# Side-chain replacements in a minibinder against a pyridoxamine 5'-phosphate oxidase domain protein

The target was a pyridoxamine 5'-phosphate oxidase N-terminal domain-containing protein from unclassified Chloroflexota.

Target sequence: MPDLTPVLALLAETRSLSLATLDPDGRPRATPLFFAFDDQACLFFLSERETQHCRNLSRDSSAAASLYPEVADWHEIRGLQIRGFASVVPASEREPALALYTTRFPFAGELGGIVSLSEIYCLHPTWVRLIDNRQGFGYKREWNLP

Starting binder sequence: SDSFFDFEDFSKSEKAKEVKELLRKMIEALKNGDDEKLQELLKELEDLLKNGNFSEDQEEEIREAAWMIILTFSGDN

In silico complex, binder last:
Amino acid sequence: MPDLTPVLALLAETRSLSLATLDPDGRPRATPLFFAFDDQACLFFLSERETQHCRNLSRDSSAAASLYPEVADWHEIRGLQIRGFASVVPASEREPALALYTTRFPFAGELGGIVSLSEIYCLHPTWVRLIDNRQGFGYKREWNLP
Amino acid sequence: SDSFFDFEDFSKSEKAKEVKELLRKMIEALKNGDDEKLQELLKELEDLLKNGNFSEDQEEEIREAAWMIILTFSGDN
């Protein structure tokens, strides 16, 4: 069983990510999104189904993500690169996923319109790379996930 | 929870009601493509944060909520 502790720690320090998806012509699209996560580093986000990144995912679920906390000192630089597949959370899993999201972002559950107008998506990671200069300049670690 | 948007805090705080109403109007303005109204609402929100005596954590959470709304509802069509 992979130890995701350092990945989860960095996910806990960050609140948004850049999601990469493929447009119909094969060109990349990057979309900024707020995210929640679970203990297996699956990433959850809310989006309207008609947005271009959601239409991209409906056609080709292949996705990537990049995220990092803002730092002033390059010795503190750290971040994650993630590859995987993103899709709408199945109906049977929707409420637990929304609970993770609204626990992290209580506003989303409190104000009508955000949850009711959106679908919840999950990016299932298959590969993760951590960069963490706090453990030595240039330190990196990679996970391959089932 | 210490969240400004906790259900209990929302139901008991006049400040929370003002913030919530502004954010709802922002969603509506974004859905309608009403950029002028959105600018007015952002200015109202800025004034409310300046004068509302919120803690640093509350201000950060409110700014995050506004940012989430903008990212969610002004996304590419």
């Amino acid at each position: 069983m992979p130890d995701l502790t350092p990945v989860l720690a960095l996910l806990a320090e960050t609140r948004s990510l850049s999601l990469a998806t493929l447009d119909p012509d094969g060109r990349p699209r990057a979309t900024p999104l707020f995210f929640a996560f679970d203990d297996q580093a699956c990433l959850f986000f809310l989006s309207e189904r008609e947005t271009q990144h959601c239409r991209n995912l409906s056609r080709d679920s292949s996705a990537a993500a990049s995220l990092y906390p803002e730092v002033a000192d390059w010795h503190e630089i750290r971040g994650l690169q993630i590859r995987g597949f993103a899709s709408v959370v199945p109906a049977s899993e929707r409420e637990p996923a929304l609970a993770l999201y609204t626990t992290r972002f209580p506003f989303a559950g409190e104000l009508g319109g955000i949850v009711s107008l959106s679908e919840i998506y999950c990016l299932h990671p298959t590969w993760v790379r951590l960069i963490d200069n706090r453990q030595g300049f240039g330190y990196k670690r990679e996970w391959n996930l089932p | 929870s210490d969240s400004f948007f906790d259900f209990e805090d929302f139901s008991k705080s006049e400040k929370a009601k003002e913030v919530k109403e502004l954010l709802r109007k922002m969603i509506e303005a974004l859905k309608n493509g009403d950029d002028e109204k959105l600018q007015e609402l952002l200015k109202e929100l800025e004034d409310l944060l300046k004068n509302g005596n919120f803690s640093e954590d509350q201000e950060e959470e409110i700014r995050e909520a506004a940012w989430m709304i903008i990212l969610t509802f002004s996304g590419d069509n």

All structures and outcomes here were computed from models of the interface, and none was measured.

## 1. Thr72 to Val and Gly75 to Pro

In the binder's third helix, Thr72 grazed the target's Glu48 and Ser118, while Gly75, in the following loop, made no lasting contact. With Val and Pro in their places, computed binding went up, and this mutant became the incumbent.

Val72 packed against the target's Leu46, whereas Pro75 found no steady partner. Trading a hydroxyl for a methyl probably suited the leucine, and proline may have stiffened the loop, but their contributions could not be separated.

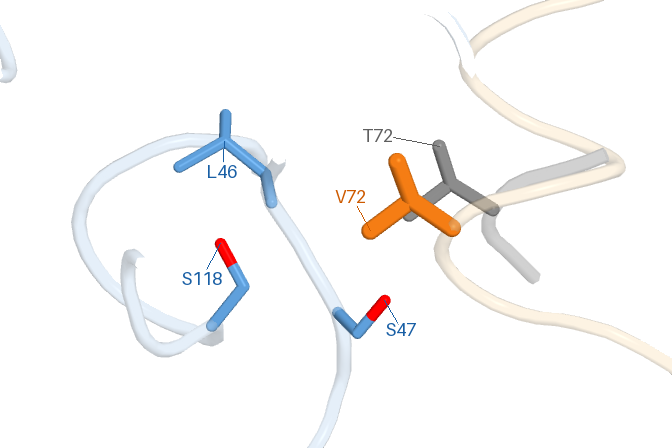
Thr72 to Val near target Leu46, Ser47 and Ser118, with the old side chain gray, the new one orange and target residues blue. The close-ups each come from a single predicted structure, whose polar contacts are dashed; the text counts only contacts that most of the models share.

## 2. Glu64 to Arg

The binder's Glu64, in the third helix, formed a salt bridge with target Arg15 and lay against Phe34 and Phe105. The Arg mutant was a poorer predicted binder than the incumbent.

Arg64 only brushed the target's Phe34 and Phe107. Losing the salt bridge and bringing a positive charge toward Arg15 likely explained the decline.

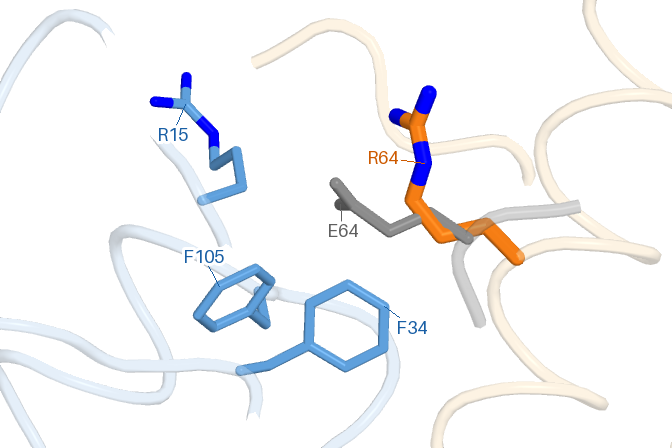
Glu64 to Arg, with target Arg15, Phe34 and Phe105.

## 3. Val72 to Ile

The incumbent's Val72 rested on target Leu46. Lengthening it to Ile left predicted binding about level, and Val stayed.

Ile72 met the same leucine, suggesting that the site tolerated another carbon without rewarding it.

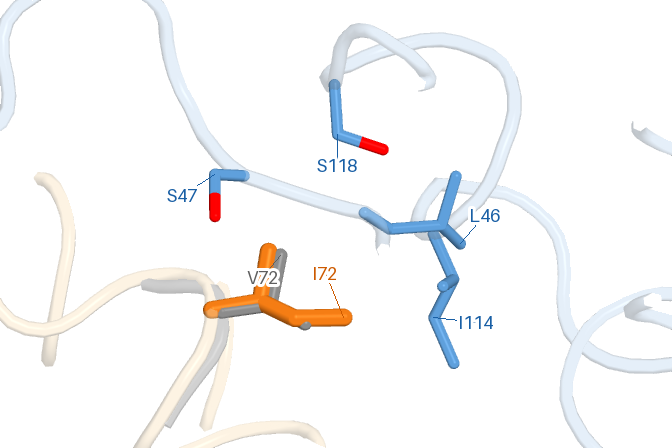
Val72 to Ile among target Leu46, Ser47, Ile114 and Ser118.

## 4. Phe7 to Tyr and Glu64 to Asp

Phe7, in the binder's N-terminal loop, lay on target Pro106, Phe107 and Glu110, and Glu64 paired with target Arg15. Computed binding hardly moved with Tyr and Asp, so neither was adopted.

Tyr7 had no stable contact, but Asp64 kept the salt bridge and touched target Phe107. Negative charge seemed to matter more than length at position 64.

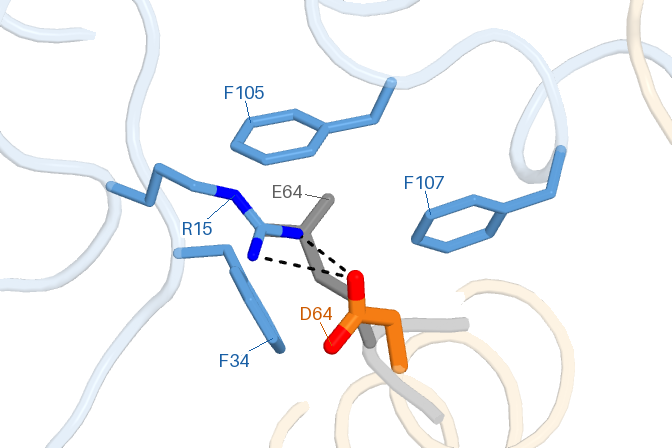
Glu64 to Asp, with target Arg15, Phe34, Phe105 and Phe107.

## 5. Phe7 to Ala and Phe73 to Asn

This mutant removed two binder rings: Phe7, on the target's Pro106 to Glu110 stretch, and third-helix Phe73, against target Glu48, Ile114 and Leu117. Predicted binding was far weaker.

The complex could not be modelled reliably, leaving the new contacts unknown. A small polar Asn would cover Ile114 and Leu117 poorly, although Ala7 may have shared the blame.

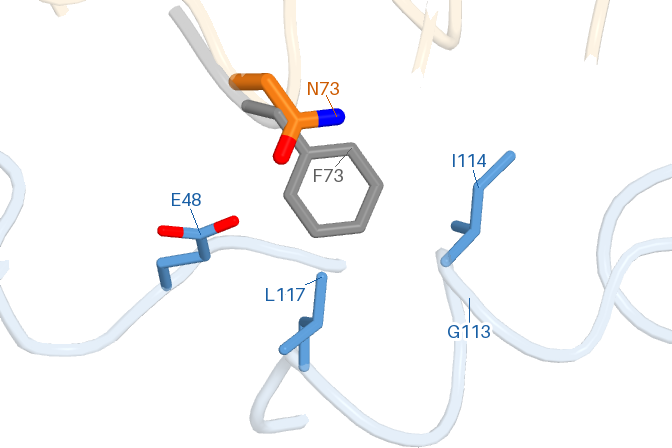
Phe73 to Asn near target Glu48, Gly113, Ile114 and Leu117.

## 6. Val72 to Ser and Asp76 to Trp

The binder's Val72 packed on target Leu46, and Asp76, in its C-terminal loop, just reached target Arg29. With Ser and Trp, computed binding fell steeply.

No trustworthy binding arrangement emerged. Lost hydrophobic packing at 72, a bulky ring displacing the acid near Arg29, or both could have been responsible.

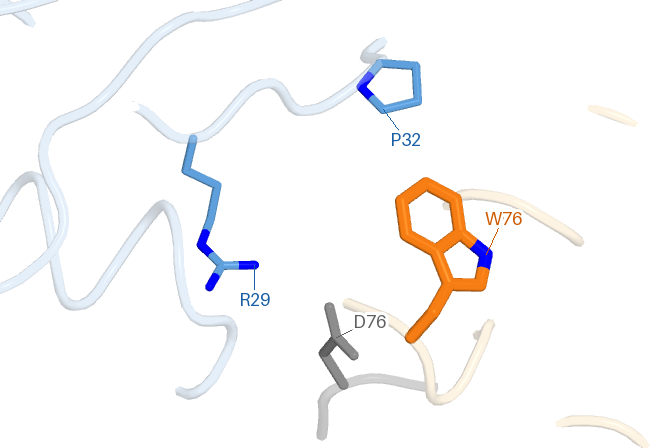
Asp76 to Trp beside target Arg29 and Pro32.

## 7. Val19 to Ile

Val19, in the binder's first helix, had only glancing contact with target Phe107. The Ile mutant was an equivalent predicted binder and was set aside.

Ile19 made no persistent contact, consistent with a peripheral position.

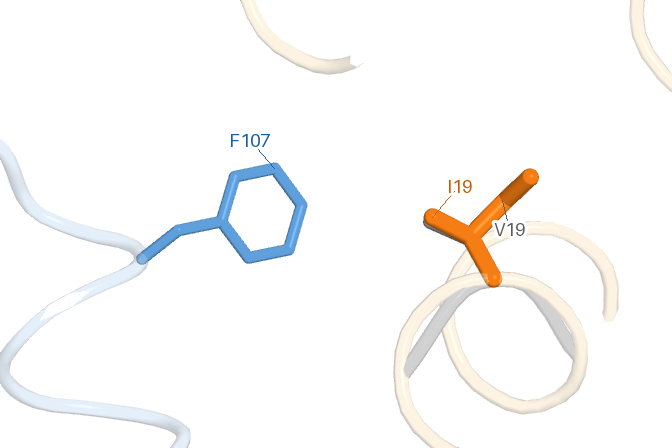
Val19 to Ile, with target Phe107.

## 8. Ser74 to Lys

Ser74, just past the binder's third helix, had no regular partner on the target. Lys made predicted binding stronger and joined the incumbent.

Lys74 had no regular partner either. Elsewhere, binder Phe5 and Met68 gained target Phe107 and Val72 gained Ser47, while Phe7 lost its contacts. Any benefit was presumably indirect, and the contacts did not reveal its cause.

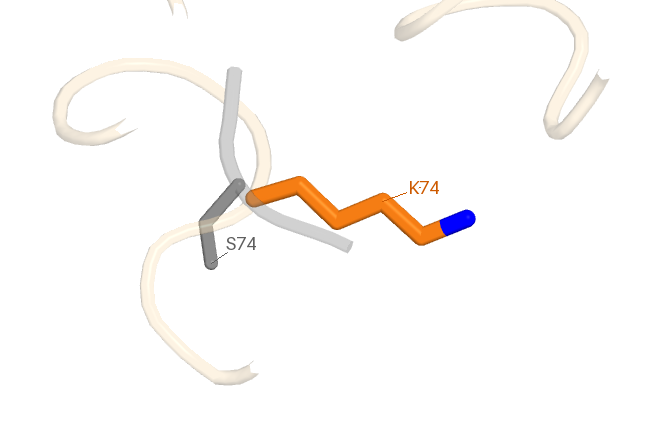
Ser74 to Lys, with no target residue near enough to draw.

## 9. Ala65 to Trp and Val72 to Thr

In the binder's third helix, Ala65 touched target Phe107, while Val72 packed on Leu46 and Ser47 and made a backbone hydrogen bond with Glu48. Computed binding went down with Trp and Thr.

Trp65 still met Phe107, but binder Phe5 and Met68 lost it, and Thr72 retained only Leu46. Crowding by the large ring and renewed polarity at 72 were both plausible causes.

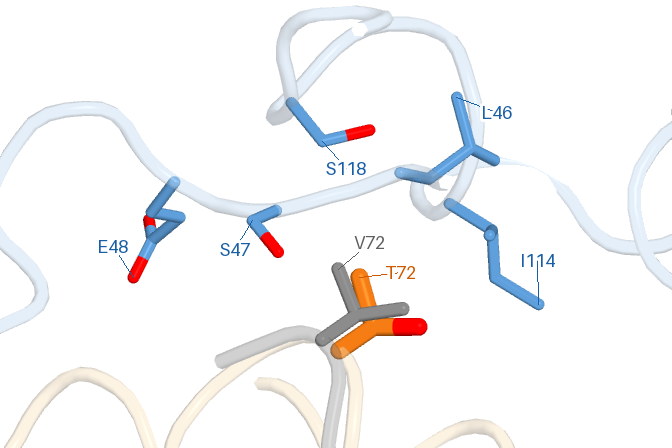
Val72 to Thr among target Leu46, Ser47, Glu48, Ile114 and Ser118.

## 10. Phe5 to Tyr and Pro75 to Glu

The binder's loop residue Phe5 lay on target Phe107, and Pro75 by now sat against Thr31 and Thr51. Substituting Tyr and Glu gave a poorer predicted binder.

Tyr5 held no steady contact, and Glu75 merely skimmed Thr51. Both replacements added polarity and gave up packing, so either could have caused the loss.

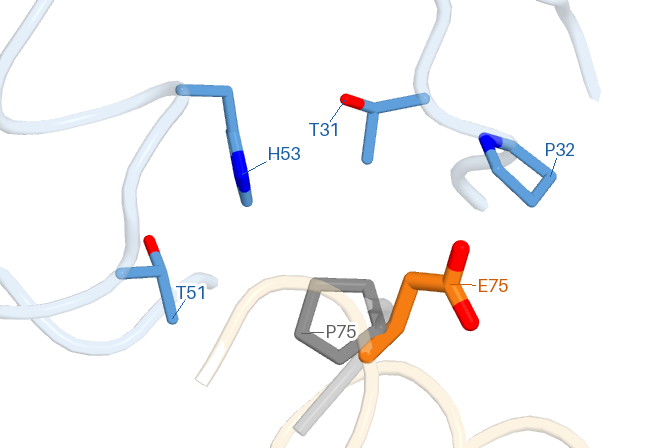
Pro75 to Glu near target Thr31, Pro32, Thr51 and His53.

## 11. Glu64 to Tyr and Leu71 to Tyr

Binder Glu64 bridged to target Arg15 and touched Phe34, Phe105 and Phe107. Leu71, farther along the helix, packed on target Pro32 and Phe34. With Tyr at both, predicted binding was much weaker.

Tyr64 hydrogen-bonded to Arg15 but lost the salt bridge and the phenylalanines, while Tyr71 kept its partners and added target Leu33. The Arg64 result pointed toward the missing acid, though Tyr71 was never tested alone.

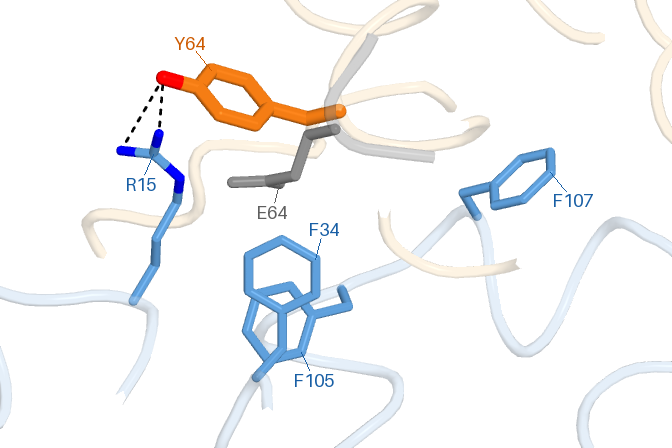
Glu64 to Tyr, with target Arg15, Phe34, Phe105 and Phe107.

## 12. Trp67 to Met and Ile69 to Thr

The third helix's Trp67 and Ile69 contacted target Phe34 and Ile114, respectively. Met and Thr made little difference to computed binding, and the incumbent stood.

Each smaller side chain kept its partner, suggesting some latitude at both positions.

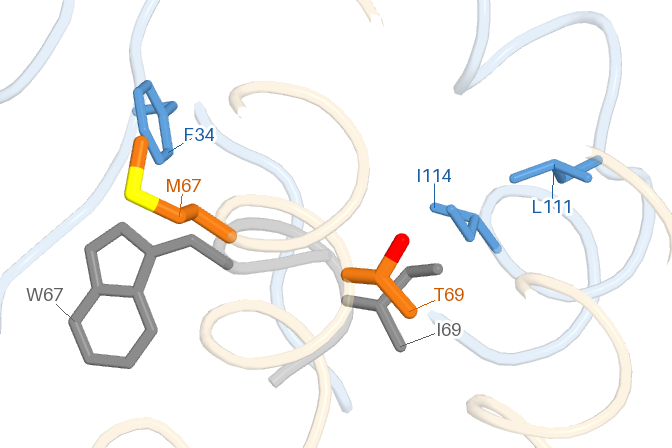
Trp67 to Met and Ile69 to Thr, with target Phe34, Leu111 and Ile114.

## 13. Arg24 to Glu

Arg24, in the binder's first helix, leaned on target Leu111. Reversing its charge with Glu left predicted binding essentially unchanged, and Arg remained.

Glu24 hydrogen-bonded to the backbone of target Gly112, perhaps offsetting the lost packing.

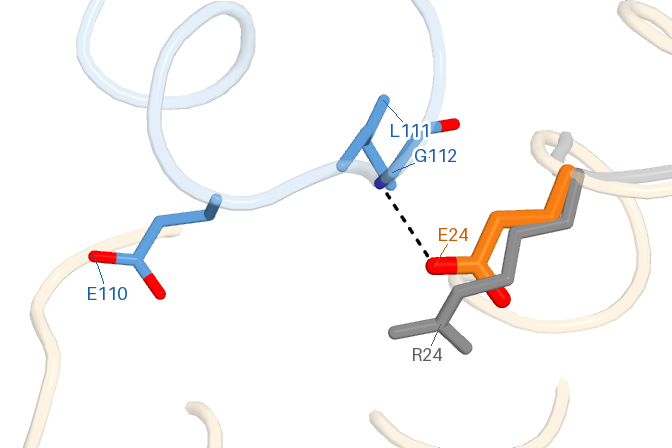
Arg24 to Glu near target Glu110, Leu111 and Gly112.

## 14. Ser3 to Asp

Near the binder's N-terminus, Ser3 scarcely reached target Pro106. The Asp mutant was neither a better nor a poorer predicted binder and was not kept.

Asp3 made equally faint contact, so its charge probably had little to act on.

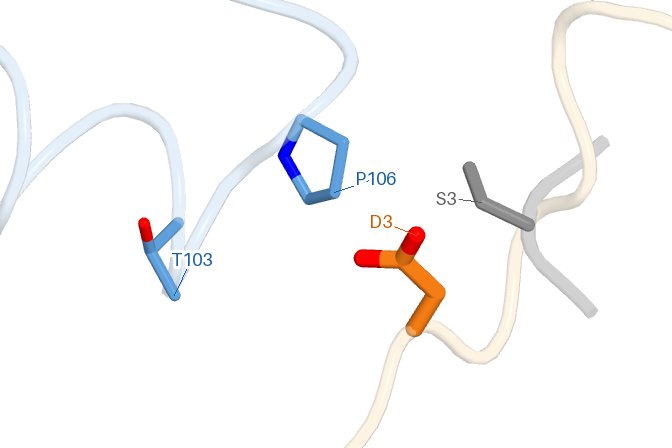
Ser3 to Asp near target Thr103 and Pro106, with the old binder superposed on the new pose.

## 15. Phe7 to Tyr and Met68 to Ile

The incumbent's Phe7 no longer had a steady contact, whereas third-helix Met68 packed on target Phe34, Tyr101, Phe105 and Phe107. With Tyr and Ile, computed binding went up, and both were carried forward.

Tyr7 stayed unengaged, and Ile68 kept the phenylalanines but not Tyr101. Binder Ile69 shifted from target Ile114 to Phe107, and Val72 reached Ile114. A branched, less flexible side chain may have seated the helix better, although Ile68 was not tested without Tyr7.

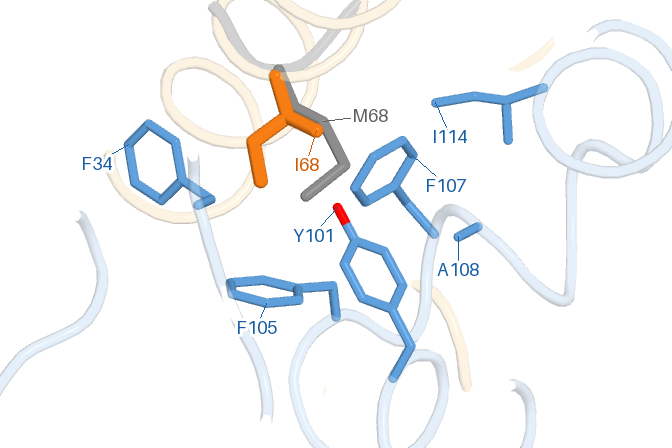
Met68 to Ile among target Phe34, Tyr101, Phe105, Phe107, Ala108 and Ile114.

## 16. Ser11 to Val and Val19 to Ala

Neither the binder's loop residue Ser11 nor first-helix Val19 consistently touched the target. With Val and Ala, predicted binding matched that of the incumbent, which was retained.

Val11 packed on target Pro106, Phe107 and Glu110, and Ala19 touched nothing steadily. Binder Ser3 and Phe5 lost contacts with that same patch, so the loop apparently traded one grip for another.

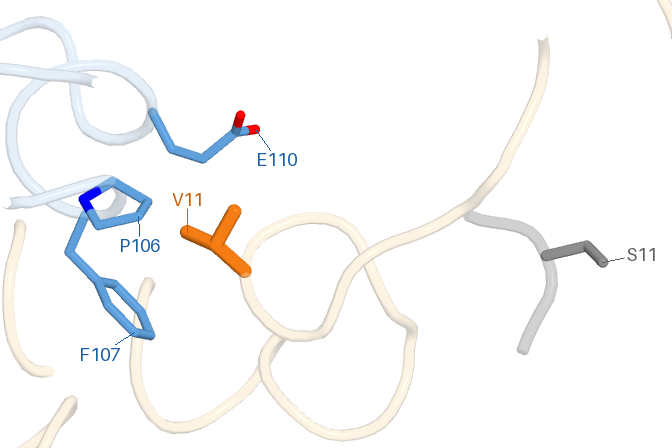
Ser11 to Val near target Pro106, Phe107 and Glu110, with the old binder overlaid on the new pose.

## 17. Ser11 to Val and Leu42 to Ile

Here Val at binder position 11 was paired with Ile in place of second-helix Leu42. Neither original residue had a lasting target contact. Computed binding held steady, and the mutant was dropped.

Ile42 made no steady contact, while Val11 again occupied the target's Pro106 patch as binder Ser3 and Phe5 left it, supporting the idea of an even exchange.

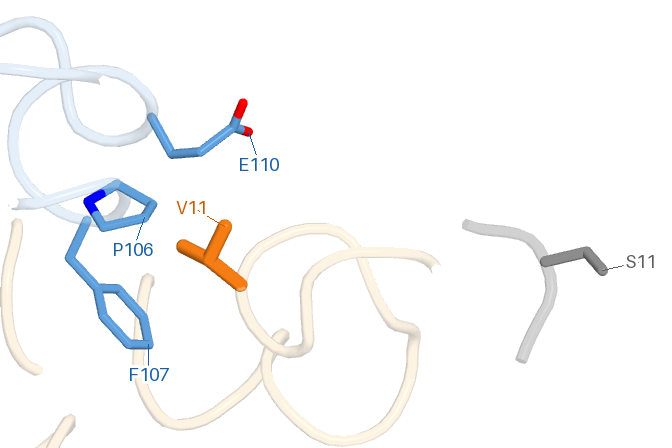
Ser11 to Val beside target Pro106, Phe107 and Glu110, with the old binder aligned to the new pose.

## 18. Arg24 to Glu

In the current incumbent, Arg24 had lost its contact with target Leu111. Glu in this setting gave comparable predicted binding and was not adopted.

Glu24 packed on Leu111 and hydrogen-bonded to the target backbone at Gly112 and Gly113. Binder Tyr7 also took over from Ser3 and Phe5 around target Pro106, so the gains may have been cancelled by losses.

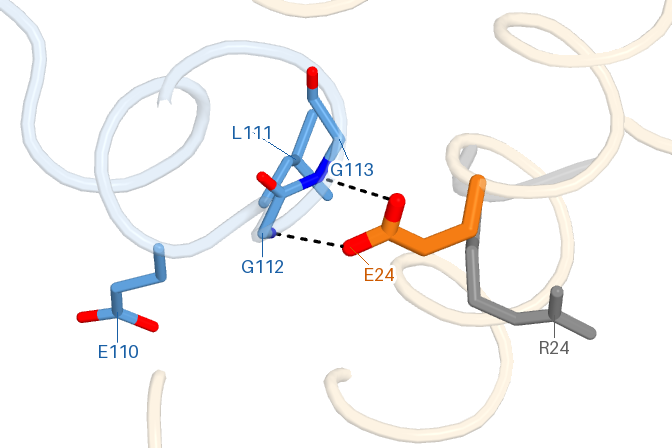
Arg24 to Glu, with target Glu110, Leu111, Gly112 and Gly113.

## What the predictions favored

The best design was mutant 15, carrying Phe7 to Tyr, Met68 to Ile, Thr72 to Val, Ser74 to Lys and Gly75 to Pro. It was a far better predicted binder than the start, with a confidently modelled interface.

Final binder sequence: SDSFFDYEDFSKSEKAKEVKELLRKMIEALKNGDDEKLQELLKELEDLLKNGNFSEDQEEEIREAAWIIILVFKPDN

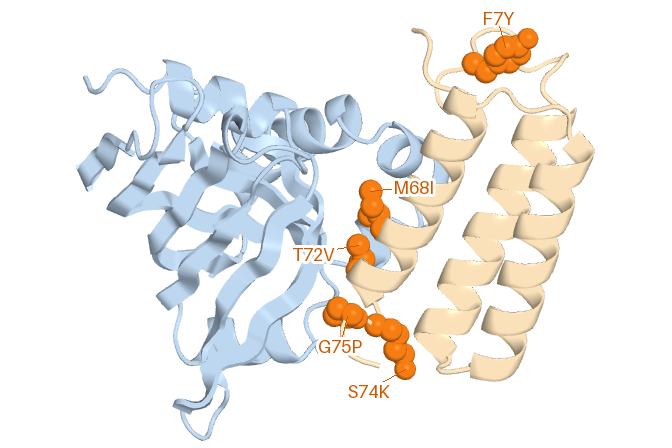
The final complex, with the target pale blue, the binder pale orange and side chains differing from the start as orange spheres.

The binder's third helix carried most of the interface. The predictions favored an acid at 64 facing target Arg15, Ile at 68 against Phe34, Phe105 and Phe107, and Val or Ile at 72 against Leu46. The best design also kept small Ala65 on target Phe107, Leu71 on Pro32 and Phe34, and Phe73 over Ile114 and Leu117. In the following loop, Pro75 met target Thr31 and Thr51, Asp76 paired with Arg29, and Lys74 helped for unclear reasons.

Binder positions 3, 11, 19, 24, 67 and 69 tolerated the replacements tried, and new contacts at 11 and 24 brought no computed gain. The predictions argued most directly against a positive charge at 64. On the less certain evidence of paired replacements, they also disfavored polar side chains at 5, 72, 73 and 75, and bulky rings at 64, 65, 71 and 76.